Designing an antibody Fv against a CDI immunity protein

The target is a CDI immunity protein domain-containing protein from Bacillales.

Target sequence: MDNEIYYVKDTQEKVKNMEAYYNTLGYGYFLEALNEFKNGKGFGIGYTSCYFATECTPNDEEYFGDTGVNFTTTPPVTGTEVHSIVDYKVFFEYLLKIAQEYLSIFPEDKLIVEGDLAQIKKRLGIEIRK

Starting Fv: VH: EVQLQQSGTVLARPGASVKMSCKASGYTFTNYLMHWVKQRPGQGLEWIGTIWPFQGLISYNQKFKGKAKLTAVTSASTAYMEVSSLTNEDSAVYYCTRTDGVPKTRDNYWGQGTSVTVSS VL: DVLMTQTPLSLPVSLGDQASISCRSSQSISRIPPGRGLEWYLQKPGQSPKLLIYKATDRASGVPDRFSGSGSGTDFTLKISRVEAEDLGVYYCFQGRGNHTFGGGTKLEIK

Predicted starting complex, target first:
Amino acid sequence: MDNEIYYVKDTQEKVKNMEAYYNTLGYGYFLEALNEFKNGKGFGIGYTSCYFATECTPNDEEYFGDTGVNFTTTPPVTGTEVHSIVDYKVFFEYLLKIAQEYLSIFPEDKLIVEGDLAQIKKRLGIEIRK
Amino acid sequence: EVQLQQSGTVLARPGASVKMSCKASGYTFTNYLMHWVKQRPGQGLEWIGTIWPFQGLISYNQKFKGKAKLTAVTSASTAYMEVSSLTNEDSAVYYCTRTDGVPKTRDNYWGQGTSVTVSS
Amino acid sequence: DVLMTQTPLSLPVSLGDQASISCRSSQSISRIPPGRGLEWYLQKPGQSPKLLIYKATDRASGVPDRFSGSGSGTDFTLKISRVEAEDLGVYYCFQGRGNHTFGGGTKLEIK
């Protein structure tokens, strides 16, 4: 039965699943995903997606708590539905890494990417280095 | 600009198979899921299955496993569906439809439908 | 499989009326990812279905603001604030997590 959801507990497995998500986005969808993130919305393509806790209320089936970002992969890519929930700090630090990689190839998008990252950071309430 | 052009009307005998096509244009074919939907005359919509041409991954409605077969030819930007062992209940309009994962500009594009009539 | 039940089956209205269509699922369903969320479609006579609402509440491109969607869990609603002649047809709700299922349809027709 494919009714079960696997909630990843291991931090390194969560990071691998985030990496798989961004690999699926590639460079072609990165700016679109970033724009949705700055508006507090997740983004998905094919069988992989993410969504923010703030998109849900406790009555929603997809609710996973009041904070964090849930990275999901579904069949047929995986045998069961896989959920990798990370806090906003882990989410944003990984996003910064991916953005740096993107900008190394597409430096002309620097203003857009950095502007979106600043708005995402502000929306998520993340304190950068003091 | 995005178009899904489906193949023409099919008249078929019981027990035969039909393979219909859905030619995509105006977008990168491999980037999006392609779905197939059945509609019997005067009735509602029923999902048959989904193909992701990027990796050839397929998900079927359990009801249609063994009845429908989804394929795609990426070089021709064309999705195909074959319906086998035809019966009167397979007489329907079959749609292909593309969805995307872009929430704020979400557009679903539908083909015009392929009418299949199975004569007893 | 998730059963999607629409009510009413037929909804006769006068032009300019408010219309409300209900979609109830046999089990709690997602309105947003993972997968496709809760969607609403309109199929006009002789045409392919067209997306109206996705993520239960968000209007598709070109859909007038008189259409609004709401709900979560097992109960979802599509509202039309002022029905126009171009709104006639059959409305379907849809859930797209796991097995995809459509509701049975609601025919909107003028009295």

Every structure and outcome described here is a model's prediction, not an experimental measurement.

1. The first design combines H:L33F and L:G35N (H: and L: mark the heavy and light chains, each numbered sequentially; target residues have no prefix). Against the starting Fv, the pair is predicted to make a poorer binder. Originally H:L33, in CDR-H1, rests against G46 and Y47, while L:G35, in CDR-L1, has no stable partner. The mutant cannot be placed reliably on the target, so contacts do not explain the loss. The starting Fv remains the working design.

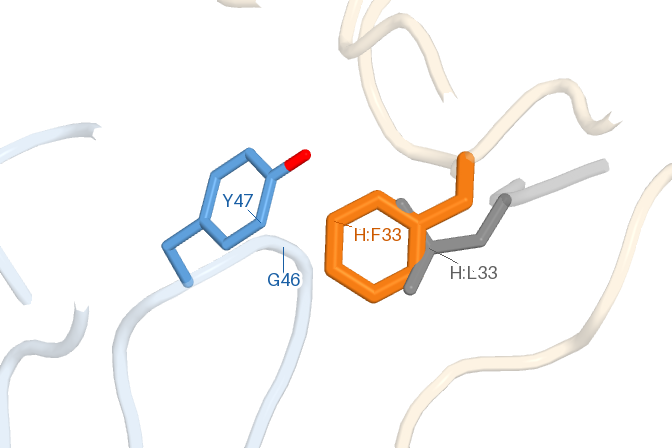
H:L33F beside G46 and Y47, with the old side chain gray, the new one orange and target residues blue. Only one of the repeated predictions is pictured each time, with dashes for its possible hydrogen bonds; the discussion ignores those that don't recur across predictions.

2. If H:L33F is introduced with H:P103G, the predicted verdict for binding is severe impairment. H:P103, in CDR-H3, lies against E36 in the working design, but the mutant's binding mode is uncertain. Replacing rigid proline with glycine may loosen the loop, although the two mutations' effects cannot be separated. Neither is kept.

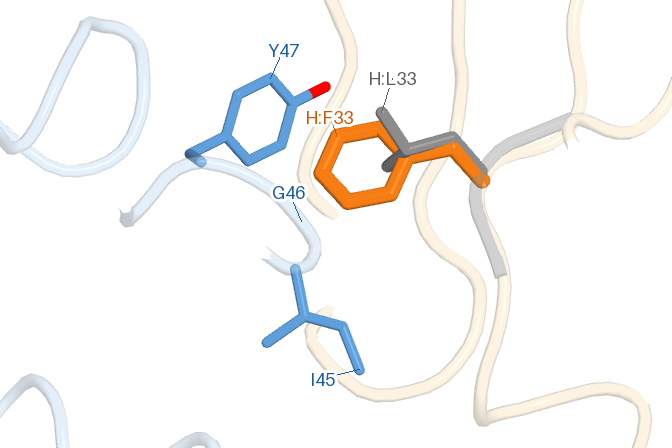
H:L33F near I45, G46 and Y47, with the variant superimposed on the earlier pose.

3. Applied together, H:G101I and L:P33G are predicted to be highly beneficial for binding. In CDR-H3, H:G101 only grazes G44, whereas isoleucine nestles against Y29 and I45 and forms a backbone-to-backbone hydrogen bond with G46. Position L:33, in CDR-L1, stays peripheral. Elsewhere, H:V102 takes over from H:N31 in packing against Y29, L:Q27 gains a hydrogen bond to N3, and H:L33 loses G46. Hydrophobic burial and backbone pairing plausibly help, though this design isolates neither mutation. Both enter the working design.

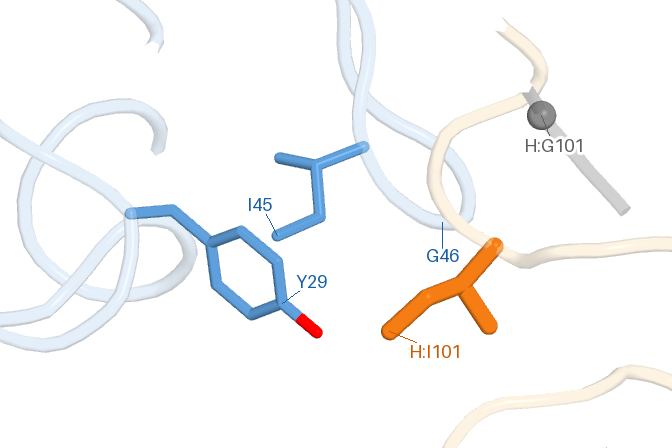
H:G101I among Y29, I45 and G46, with the old binder superimposed on the new pose.

4. In silico, H:L33F with L:P34L should raise affinity for the target. H:L33 now only brushes Y47, and the larger phenylalanine reaches both G46 and Y47. In CDR-L1, L:34 trades proline's contacts with T72, T74 and E81 for leucine's with Y51. The L:Q27 bond to N3 disappears. H:L33F also appears in designs 1 and 2, so its value may depend on the accompanying residues. Both mutations are carried forward.

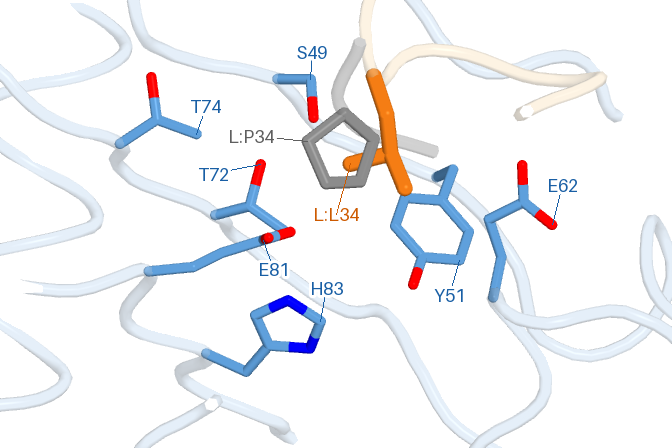
L:P34L with nearby Y51, T72, T74 and E81.

5. Variant H:I101D, modelled against the target, shows a large loss in affinity. Isoleucine contacts Y29 and I45 and pairs with the G46 backbone, while aspartate yields no dependable model of the complex. A charged carboxylate is probably costly to bury against these largely nonpolar side chains. Isoleucine stays.

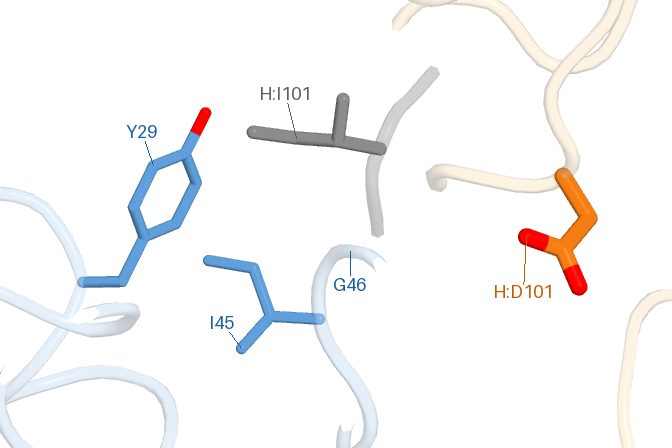
H:I101D near Y29, I45 and G46, with the variant superimposed on the earlier pose.

6. Given H:L57R, the model expects binding that is greatly diminished. This CDR-H2 leucine leans on Y47. Arginine keeps that contact and adds V77, while H:N31 gains a hydrogen bond to Y29. The contacts alone do not explain the loss, but an unpaired charge beside a hydrophobic patch could. Leucine is retained.

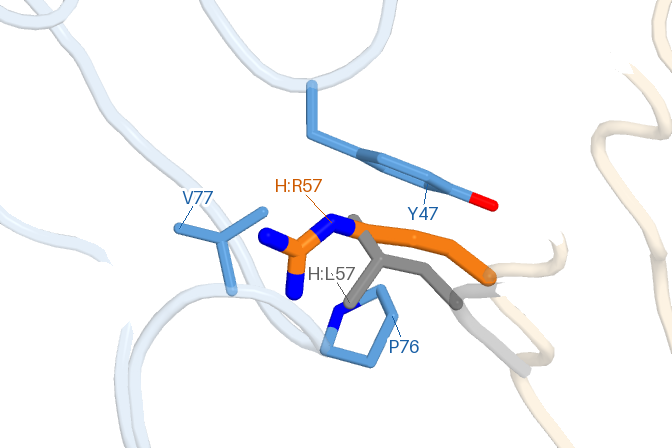
H:L57R beside Y47, P76 and V77.

7. Against the working design, H:I101L is predicted to make a much poorer binder. Leucine is as large as isoleucine and similarly hydrophobic, yet the model finds no convincing placement for this Fv. Since glycine and aspartate also belong to poorer designs, shape probably matters: isoleucine's branch near the backbone may suit both the fit against Y29 and I45 and the pairing with G46. The mutation is dropped.

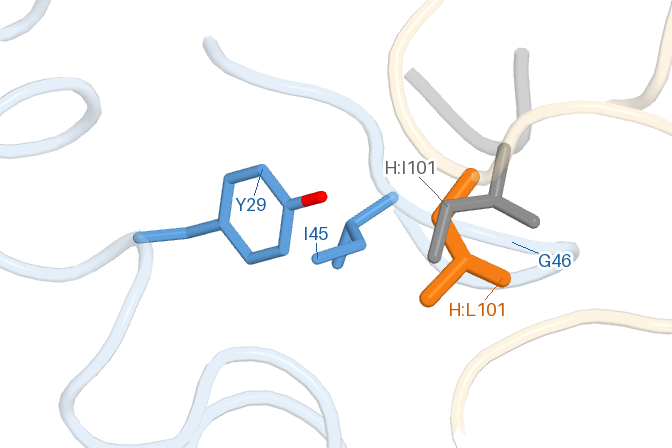
H:I101L next to Y29, I45 and G46.

8. If L:G33M and L:R97H are introduced, the computed verdict for binding is impairment. Where glycine skims S49, methionine contacts Y51, E55 and E62 and makes a backbone hydrogen bond to E62. In CDR-L3, however, histidine gives up the salt bridges of L:R97 to E61 and E81. L:S30 and L:R31 also lose hydrogen bonds to E62, and L:R31 its salt bridge to D60. These polar losses may outweigh the added packing, though neither mutation is tested alone. Both are discarded.

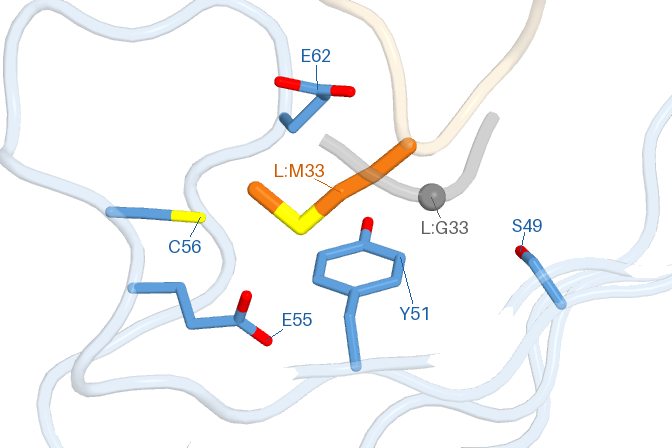
L:G33M near S49, Y51, E55 and E62.

9. Applied to the working design, H:S59L is predicted to be strongly detrimental to binding. This CDR-H2 serine touches P76, and leucine extends to Y47 and V77 as well. H:W47 and L:H100 also gain contacts, but H:W52 loses G46 and Y47, and H:P103 loses G44. The extra bulk appears to shift the interface at the expense of more valuable packing. Serine stays.

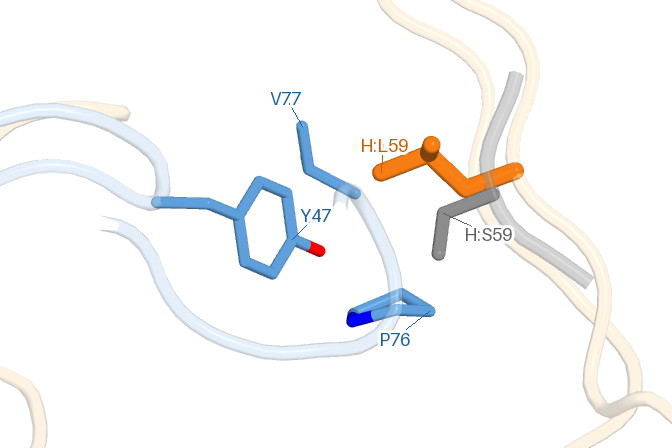
H:S59L by Y47, P76 and V77, with the old binder superimposed on the new pose.

10. In silico, L:L34R should lower affinity for the target. Leucine's contact with Y51 gives way to salt bridges with E61 and E81 and a hydrogen bond to H83. Charged groups must shed water to pair, so these bonds may not repay the lost hydrophobic contact. The working design keeps leucine.

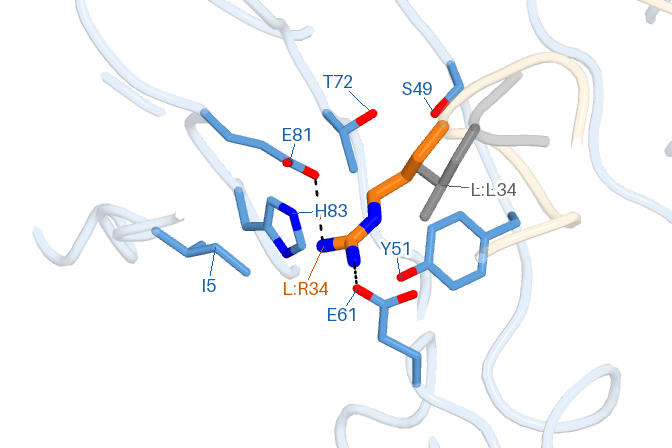
L:L34R among Y51, E61, E81 and H83.

11. The variant with H:T50R and L:L34H shows a large computed loss in affinity. Beforehand, H:T50 in CDR-H2 sits at the edge of Y47 and L:L34 meets Y51; afterwards, the complex is too uncertain to interpret. Arginine could crowd Y47, and histidine could weaken nonpolar packing, but the cause is unresolved. Neither is adopted.

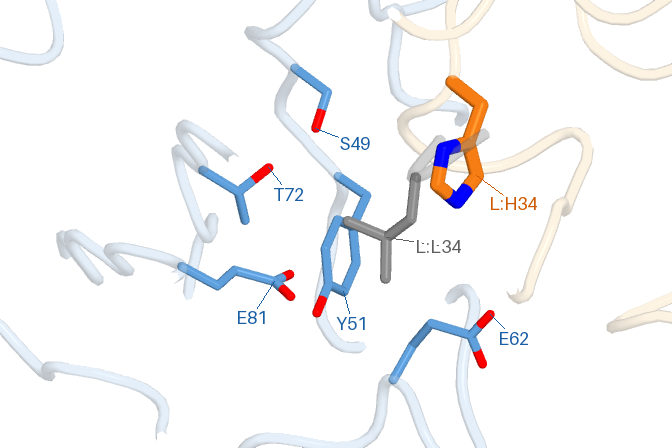
L:L34H near S49, Y51, E62 and E81.

12. Given L:I29L and L:L34R, the model expects sharply diminished binding. L:I29, in CDR-L1, has only a glancing contact with E61, and the mutant has no trustworthy pose. The drop exceeds that for L:L34R alone, suggesting that L:I29 helps shape the loop despite its marginal contact. The working design is unchanged.

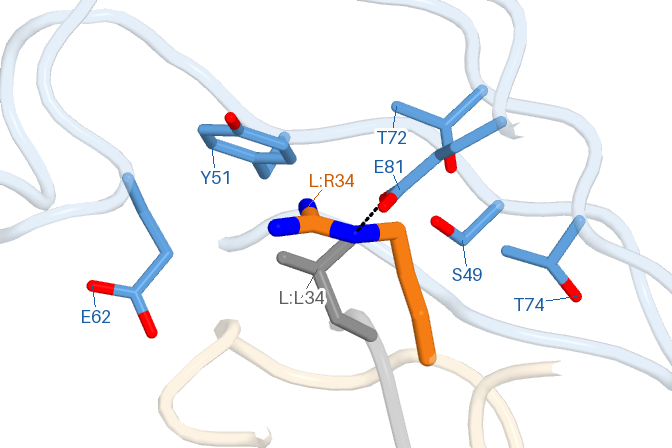
L:L34R with surrounding Y51, E62, T74 and E81.

13. Against the working design, H:N31F with L:R31N is predicted to make a far weaker binder. In CDR-H1, either side chain at H:31 merely grazes Y29. In CDR-L1, asparagine forfeits the salt bridge to D60 and the backbone hydrogen bond to E62, with no lasting replacement. H:P103 also loses G44, although L:Q27 regains N3. Removing a positive charge beside an acidic loop is a plausible cause, but it is not isolated. Both mutations are dropped.

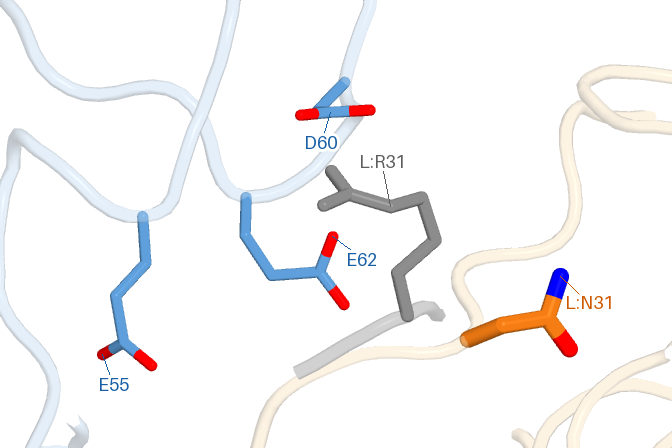
L:R31N beside E55, D60 and E62.

14. If L:G35N is introduced alone, the predicted verdict for binding is improvement. Where glycine has no consistent partner, asparagine hydrogen-bonds to E62. Contacts also form between L:I32 and D60 and between L:L34 and G44, and L:R97 gains a salt bridge to E62. These apparently outweigh the loss of the L:R31 bonds to D60 and E62. The mutation is kept, so both mutations rejected in design 1 now sit in the working design, in a different background.

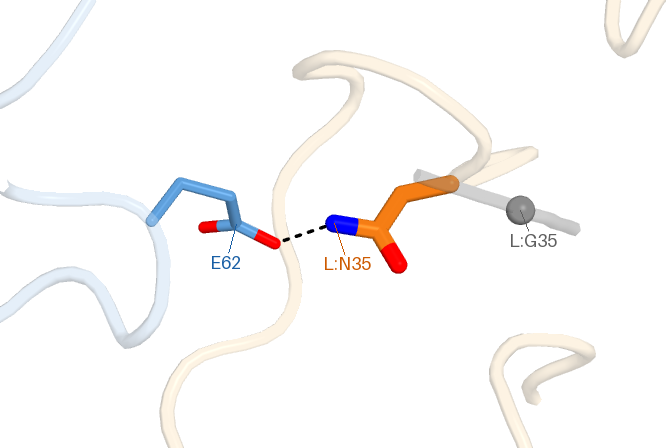
L:G35N next to E62.

Design 14 is the best overall, and is predicted to bind far better than the starting Fv, with a confidently modelled interface. It carries H:L33F, H:G101I, L:P33G, L:P34L and L:G35N.

Final Fv: VH: EVQLQQSGTVLARPGASVKMSCKASGYTFTNYFMHWVKQRPGQGLEWIGTIWPFQGLISYNQKFKGKAKLTAVTSASTAYMEVSSLTNEDSAVYYCTRTDIVPKTRDNYWGQGTSVTVSS VL: DVLMTQTPLSLPVSLGDQASISCRSSQSISRIGLNRGLEWYLQKPGQSPKLLIYKATDRASGVPDRFSGSGSGTDFTLKISRVEAEDLGVYYCFQGRGNHTFGGGTKLEIK

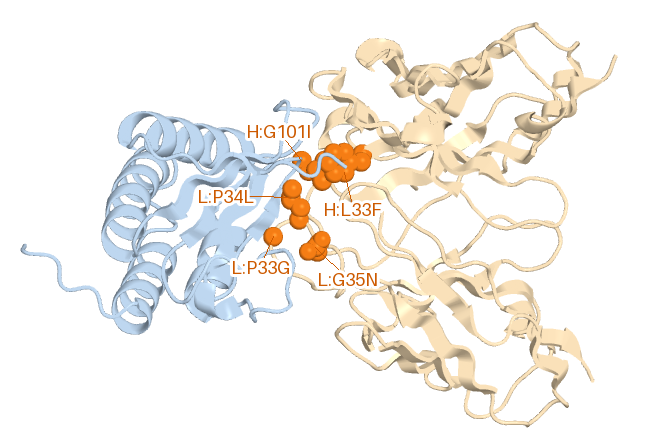
The final complex, with the target pale blue, the Fv pale orange and the mutated side chains as orange spheres.

For this target, the predictions favor closely fitted hydrophobic side chains along F43 to Y47. Aromatic H:F33 and H:W52 cover G46 and Y47, supported by H:L57. Isoleucine at H:101 meets I45 and pairs with the G46 backbone, while H:V102, H:P103 and L:L34 extend the nonpolar surface. Around the acidic loop, the predictions favor packing from L:I32, hydrogen bonds to E62 from L:S30 and L:N35, and arginine at L:97 to pair with E62 and E81.

They disfavor aspartate or even leucine at H:101, arginine at H:57 or L:34, and the bulk of leucine at H:59. Several of those mutations add contacts yet lower predicted affinity, so each new contact must be weighed against the charge it buries and the packing it displaces.